# A minibinder for a DUF6950 family protein

A glutamate projected from a helix of the target, a DUF6950 family protein from Sphingomonadales, and offered its negative charge beside a largely hydrophobic patch. A 67-residue minibinder was placed against this surface. Every complex here was modeled, and every binding outcome is a prediction drawn from those models, with nothing measured.

Target sequence: MIARPPTPLEIRVAAAQQLLDAWKGRPFDWKAKSHCARMVAEHLRRMGYTPPLAKAGPFSTEMGALRALRRLGVHKLGDAVDLLGVPRIAPAAALPGDIVELTSASPLGCLTVALSNGRVLGFVDDHEGVAVLEPLQFEAAWRIDPR

Starting binder: MKKAEFRVEPYDDGGLKEQLKIIRKLREAAANNPERIEEAFDEIAPSYSEEQVRSLRRLKEELKKEL

Backbone model:
Amino acid sequence: MIARPPTPLEIRVAAAQQLLDAWKGRPFDWKAKSHCARMVAEHLRRMGYTPPLAKAGPFSTEMGALRALRRLGVHKLGDAVDLLGVPRIAPAAALPGDIVELTSASPLGCLTVALSNGRVLGFVDDHEGVAVLEPLQFEAAWRIDPR
Amino acid sequence: MKKAEFRVEPYDDGGLKEQLKIIRKLREAAANNPERIEEAFDEIAPSYSEEQVRSLRRLKEELKKEL
């Protein structure tokens, strides 16, 4: 047990670990709220943020999620992350707890949470569920400082 | 349709528990003398692979900014 407060880096690593423990192995399921938008929202709350889609009303399908994004004035999940006022960064500069976008066929895009050694926590596809992934390429990343 | 390219690591724990232990050791080493971070890192690094050391070095540099 550490008597002193954690540093920002320790908060990042602990938050990423907690998300991994809670989500690894969950199957993709819109009805069960098991999808990357929900996973990232839970991570953002742990890091001290109000997720943007929390203000856009409920959704239980991909089309519902796209409509919720349109209500916020954006068209994919990564654009909603911009609404937090956090900076985009080079994906190679991501620290544990940062948000990383991967290439996706989905119009929502694919958001993940950075772990260590170039690994991310994310959904592999609709049927395999959440896993630790080692991506070969990245689309975008955001610096998520704990607050 | 373009799809993300990646490898799946089903038993990989992400390395976070080990990283947290190391961050705490480095922070403790630096408590009275920030320069001791480098000594502590050099003592720990031989126990890890080159890939792990590169990742840990980045975290060490970030920790130094925070202290």

The glutamate, target E10, paired with R24 and R27 of the binder's first helix. The binder's short strand ran along target V132 to L136, and its third helix lay across target L9, L95 and P96. Each trial was made on the best design so far and compared with it. Substitutions always refer to the binder.

## Trial 1

E5D, D13G and E66K were disfavored by the calculation. In the binder's opening loop, the shorter D5 kept its backbone hydrogen bond with target L136 but stopped packing on it. Loop residue G13 gained backbone hydrogen bonds with target S116. In the third helix, K66 still touched target P8 but lost the glutamate's packing and backbone-directed hydrogen bond at target L9. The losses may have outweighed the gain, and the starting design stayed.

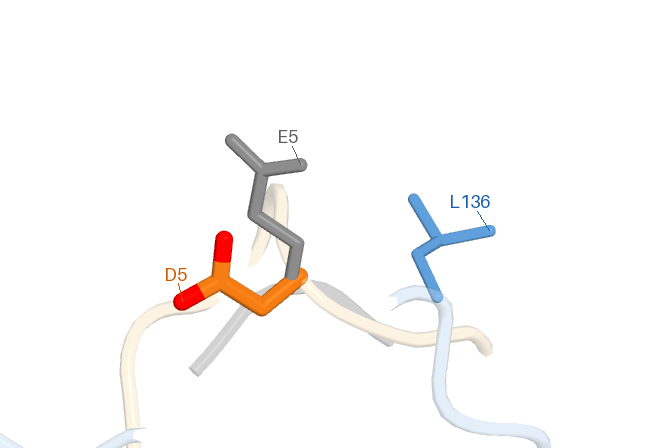
E5D beside target L136, with the old side chain in gray, the new one in orange and the target in blue. The close-ups each come from a single predicted structure, whose polar contacts are dashed; the text goes by what most predictions agree on, which may be fewer bonds.

## Trial 2

The calculation strongly disfavored F6A, S55E and E66K. On the binder's strand, F6 had rested against target V124, L133 and P135, whereas alanine reached only L133. In the third helix, E55 traded a hydrogen bond with target N117 for packing on target L9 and L95, and K66 made no lasting contact. Removing the ring from a hydrophobic patch was a plausible cost, though it was not tested alone.

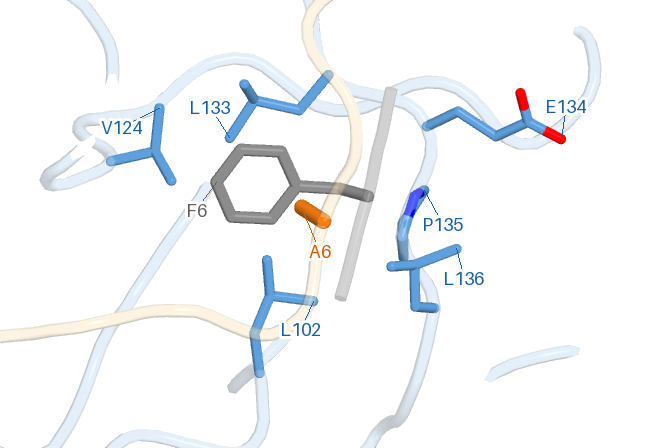
F6A with target V124, L133 and P135.

## Trial 3

R7I, L16Q and R24E together were disfavored. Strand residue 7 lost its salt bridge and backbone pairing with target E134. In the first helix, Q16 kept most of leucine's contacts except target P96, while E24 put a negative charge beside target E10 where a salt bridge had been. Giving up arginines that faced acids probably contributed.

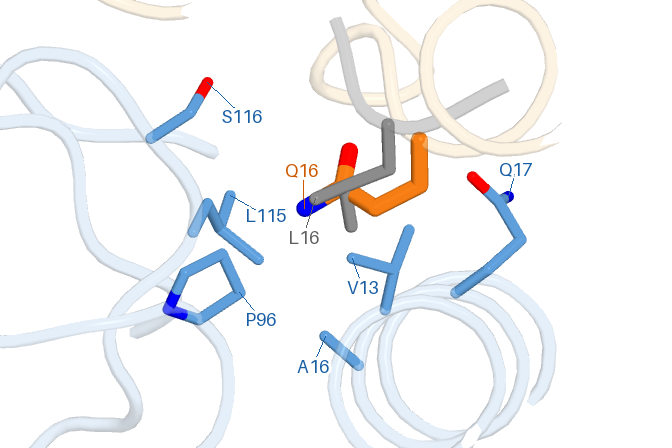
L16Q among target V13, A16, Q17, P96 and L115.

## Trial 4

P10R, R27N and L67V were heavily disfavored by the calculation. Loop residue 10 lost its backbone hydrogen bond to target K24, and terminal residue 67 had hardly touched the target to begin with. R27 had stretched across target R4 and T7, bonding to the P5 backbone and pairing with E10. The short, neutral asparagine managed only a hydrogen bond to E10. Binder R24 lost its salt bridge too, suggesting that this whole polar cluster had loosened.

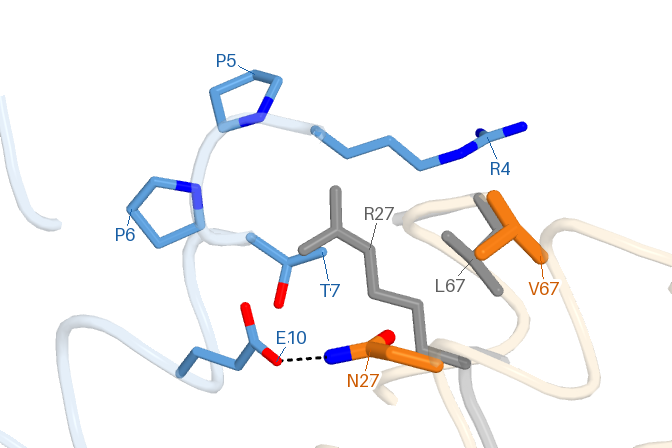
R27N and L67V near target R4, P5, T7 and E10.

## Trial 5

With M1A, L20V and E66F, the design was strongly disfavored. Binder A1 packed on target A105 as methionine had. In the first helix, L20 had covered target E10 and V13, but valine only grazed V13, and the nearby salt bridge from binder R24 disappeared. F66 lay on target T7 and P8 with no way to hydrogen-bond to the L9 backbone. Valine may have been too short to seat the helix.

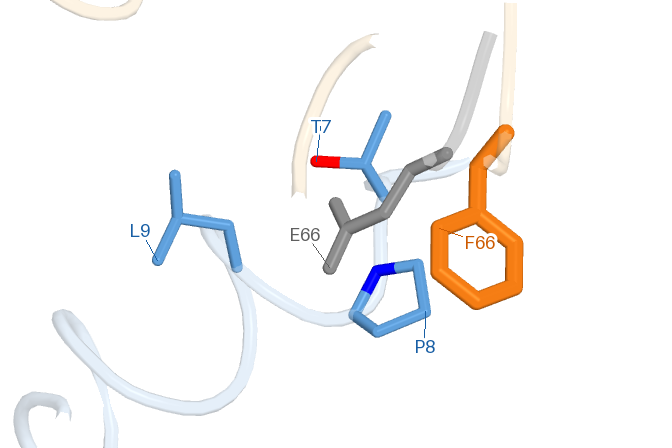
E66F with target T7, P8 and L9.

## Trial 6

The calculation disfavored R7E, L16M and R24A. Binder E7 faced target E134 with a like charge, and A24 no longer reached target E10. M16 preserved leucine's packing apart from target P96. As in trial 3, both arginines were replaced at once, so their lost salt bridges were a likely cause but could not be weighed separately.

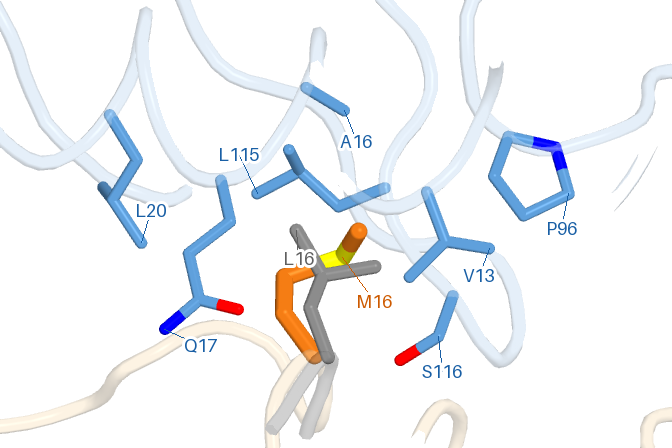
L16M among target V13, A16, Q17, P96 and L115.

## Trial 7

K2R, A4R and V8A were neither favored nor disfavored, and the starting design was kept. The new arginines in the opening loop gave up backbone hydrogen bonds with target A105 and T103. On the strand, A8 lost valine's packing on target V124. These contacts appeared dispensable, at least in this combination.

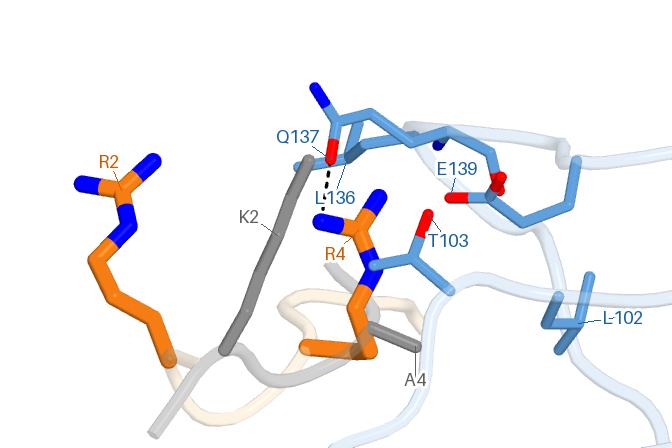
K2R and A4R near target T103 and L136.

## Trial 8

L59R, made alone, was disfavored by the calculation. Arginine packed on target L9 and P96 from the third helix just as leucine had, so the contact partners did not explain the result. One inference was that a charged group sat poorly against these nonpolar side chains.

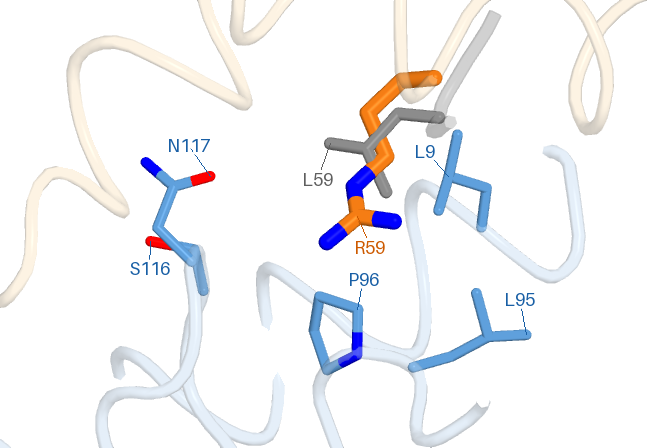
L59R with target L9, L95 and P96.

## Trial 9

The calculation was about indifferent to L16A, R58E and E66Y, and none was carried forward. Binder A16 gave up leucine's broad packing and merely brushed target V13 and Q17. In the third helix, E58 lost the hydrogen bond to the target A92 backbone, and Y66 exchanged target L9 for T7 while keeping P8. New contacts from binder Y11 to target K24 and from binder Q19 to target S116 may have compensated. Neither L16 nor E66 looked indispensable.

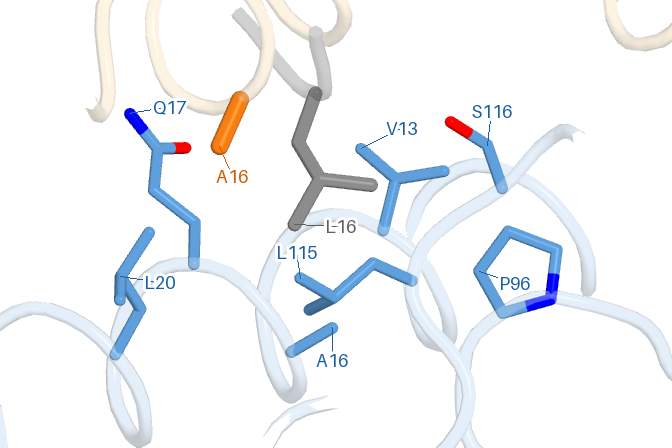
L16A among target V13, A16, Q17, P96 and L115.

## Trial 10

A4G, F6Q and L67F were disfavored by a wide margin. Binder G4 lost the backbone bond with target T103, and F67 found no stable partner. The polar Q6 only skimmed target L133 and P135 and left V124. Since the T103 bond had been lost harmlessly in trial 7, suspicion again fell on the missing ring.

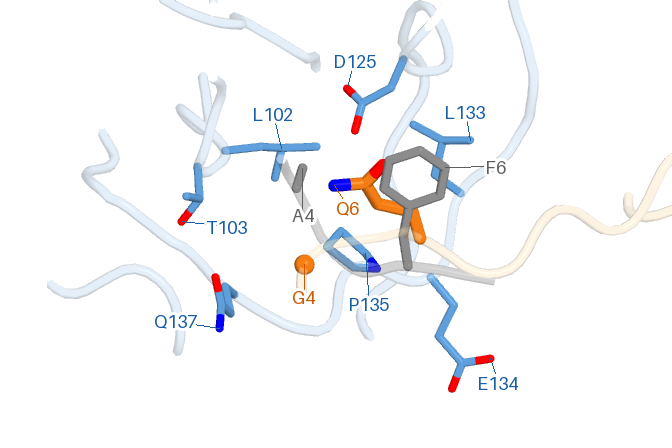
F6Q and A4G with target T103, D125, L133 and P135.

## Trial 11

K3N, E5K and F6Y were favored by the calculation and became the best design so far. Binder residue 3 remained peripheral. K5 formed a salt bridge with target D125, packed on T103 and extended its backbone pairing from L136 to Q137. Y6 left target P135 but stayed on V124 and L133, adding a hydrogen bond to the D125 backbone. A positive charge and a hydroxyl-bearing ring both seemed suited to this acidic loop, though neither could be credited alone.

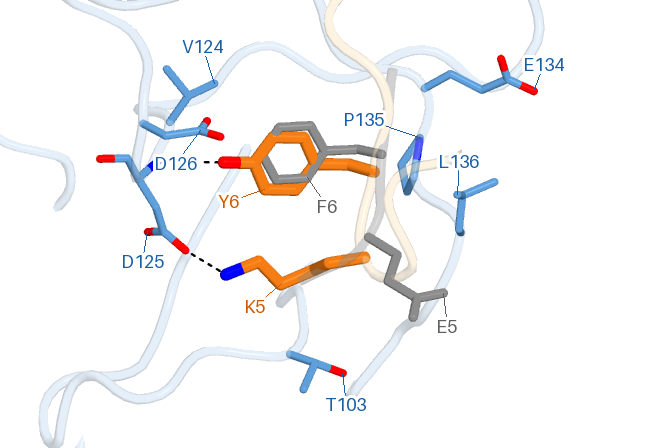
F6Y and E5K with target T103, V124, D125 and L136.

## Trial 12

The calculation disfavored D12E, L16F and R27H. Loop residue 12 switched its salt bridge from target R119 to K24 and left V132. F16 retained all of leucine's partners. H27 hydrogen-bonded to target R4 and E10, but the salt bridges to E10 from both binder positions 24 and 27 were gone. Mostly neutral histidine was probably a poor stand-in for arginine.

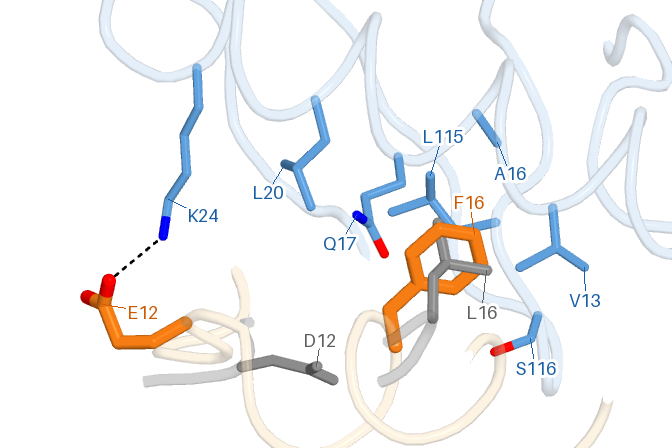
L16F and D12E with target V13, Q17, K24 and L115.

## Trial 13

L59V, L63A and E66K, all in the third helix, were sharply disfavored. Binder V59 still packed on target L9 and P96 and added L95. A63 traded light contact with target T7 and L9 for light contact elsewhere, and K66 let go of target P8 and L9. Smaller side chains and a reversed charge may have unseated the end of the helix.

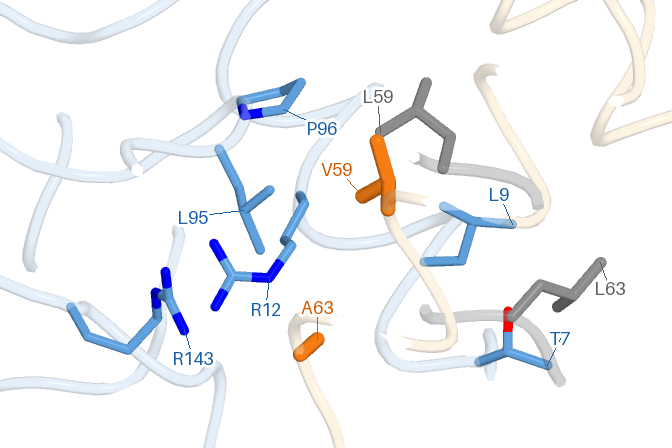
L59V and L63A with target T7, L9, L95 and P96.

## Trial 14

K5L, L16F and A31Y came out about level in the calculation and were not kept. Binder L5 lost the salt bridge with target D125 but held its backbone pairing with L136 and Q137. This time F16 made only glancing contact with target Q17 and S116, while Y31, late in the first helix, stayed at the fringe of target R4. The D125 salt bridge therefore did not seem essential.

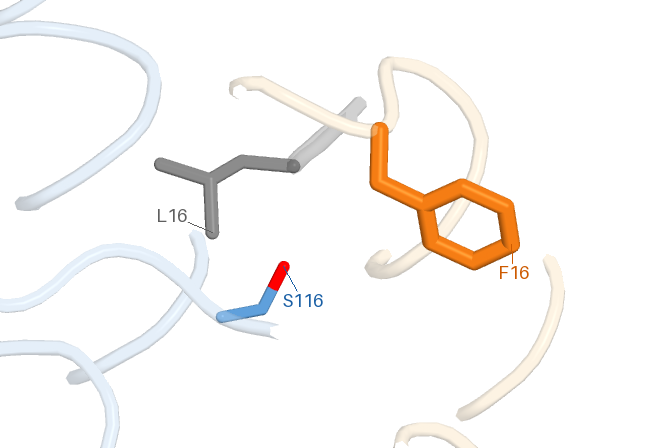
L16F near target S116, with the old binder laid onto the new pose.

## Trial 15

The calculation favored M1S, D12E and L59M, and all were carried forward. Binder residue 1 had no lasting contact before or after, and E12 gave up aspartate's contacts with target R119 and V132. M59 kept leucine's packing on target L9 and P96. Elsewhere, binder E9 came against target R119 and binder Y11 against target K24. Flexible, nonpolar methionine may have fitted well, but the contacts did not clearly explain the gain.

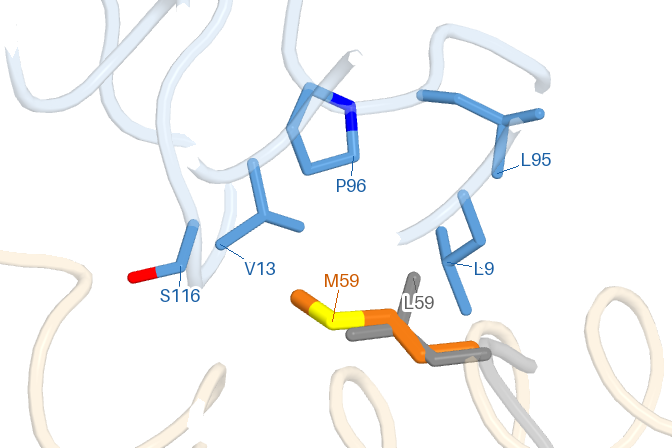
L59M with target L9, L95 and P96.

## Trial 16

On its own, K17N was disfavored. In the first helix, K17 had packed on target Q17 and hydrogen-bonded to it through the backbone, whereas asparagine scarcely met it. Binder L16 also came off target S116. Lysine's longer chain and greater preference for helices may both have mattered.

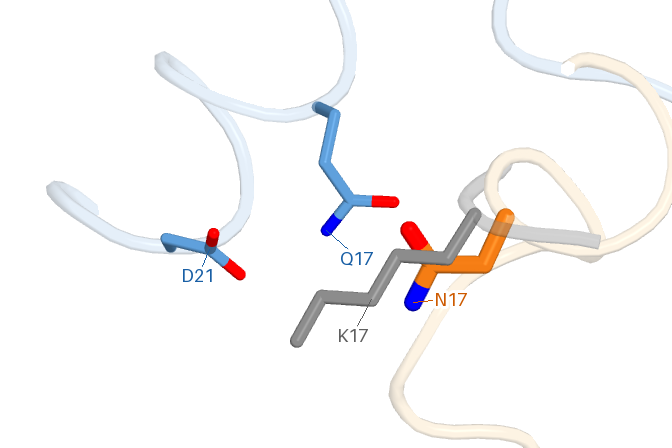
K17N with target Q17 and D21.

## Trial 17

K2R, E28Q and R58P were strongly disfavored by the calculation. Binder R2 only brushed target T103, and Q28 lost a faint contact with target R4. P58 removed a hydrogen bond to the target A94 backbone. Because position 58 had lost a similar bond in trial 9 with no net penalty, proline's tendency to break a helix was the likelier problem.

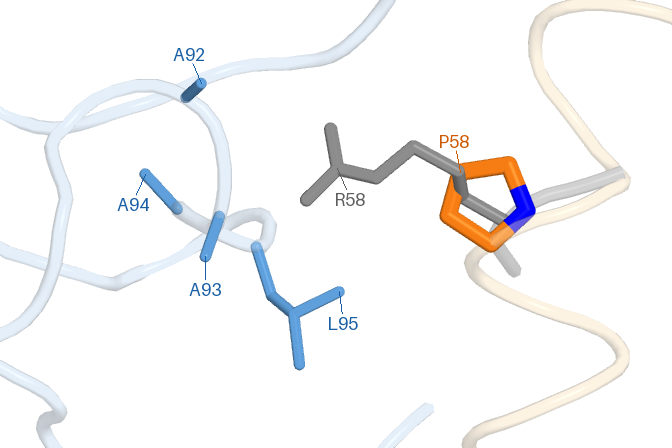
R58P beside target A92, A94 and L95.

## Trial 18

The single substitution E28D was favored and gave a new best design so far. In the first helix, glutamate had hardly reached target R4, but aspartate formed a salt bridge with it. The shorter side chain presumably placed its carboxylate better, perhaps also offsetting the like charges of target R4 and binder R27.

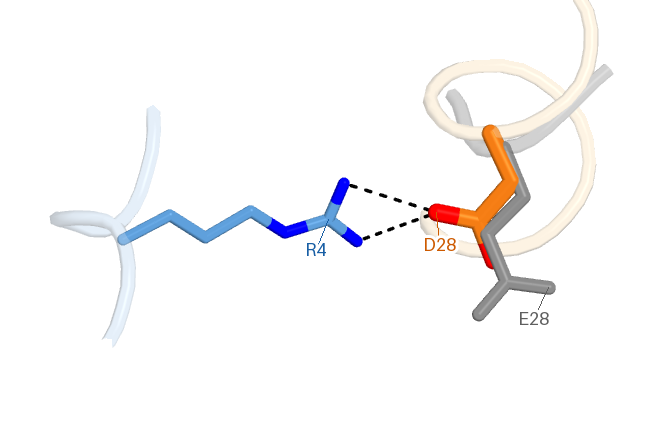
E28D with target R4.

## Trial 19

K2L was disfavored by the calculation. Neither residue held a contact from the opening loop, so there was no direct explanation. Farther away, binder Y11 lost its packing on target K24 and its hydrogen bonds to the G25 and V130 backbones, while binder G14 and R58 gained hydrogen bonds. Any effect was probably indirect, and K2 stayed.

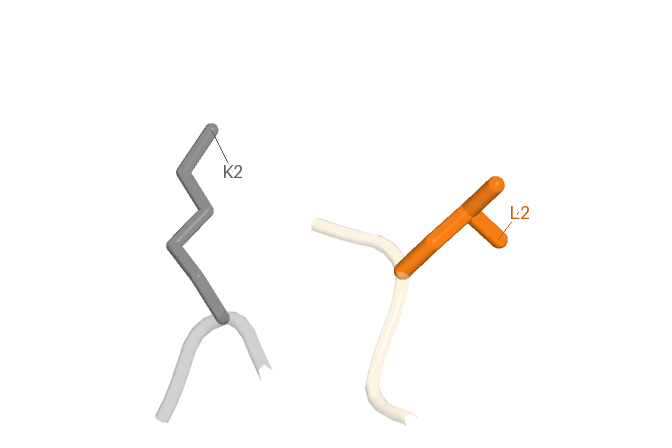
K2L, with the old binder laid onto the new pose and no target residue close enough to draw.

## The final design

The best design overall came from trial 18 and carried M1S, K3N, E5K, F6Y, D12E, E28D and L59M. The calculation strongly favored it over the start, and its interface was predicted with confidence.

Final binder: SKNAKYRVEPYEDGGLKEQLKIIRKLRDAAANNPERIEEAFDEIAPSYSEEQVRSLRRMKEELKKEL

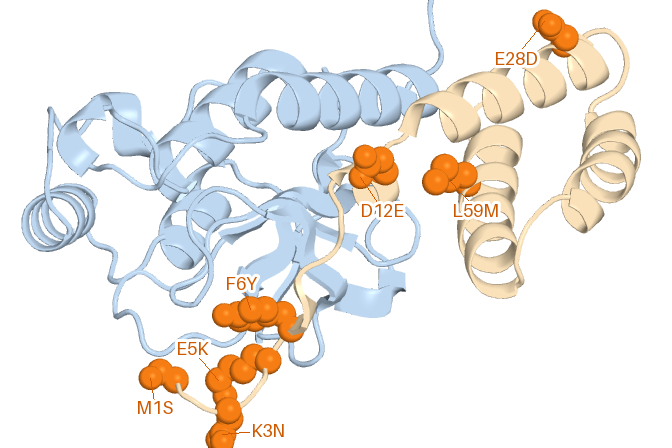
The final complex, with the target in pale blue, the binder in pale orange and the side chains that differ from the start as orange spheres.

## What the predictions favored

Along the target's strand, the predictions favored backbone pairing from binder positions 5, 7 and 9, an aromatic ring at 6 over target V124 and L133, and arginine at 7 opposite target E134. In the final model, binder Y6 also hydrogen-bonded to target D126, and binder Y11 lay against target K24, G25, V130 and A131.

Along the target's helix, they favored arginines at binder positions 24 and 27 for target E10, leucine at 20 over target V13, and lysine at 17 against target Q17. Aspartate at 28, facing target R4, was the only gain traced to a single substitution. Position 16 made broad contact yet tolerated alanine or phenylalanine in some combinations.

In the binder's third helix, position 59 did best with methionine or leucine against target L9 and P96, and E66 capped the target L9 backbone, although tyrosine was tolerated there in one combination.

Single substitutions argued against arginine at binder position 59, asparagine at 17 and leucine at 2. Less certainly, because they came in groups, the predictions argued against losing the ring at 6, shortening 20, placing acids opposite target E10 or E134, and putting lysine at 66 or proline at 58.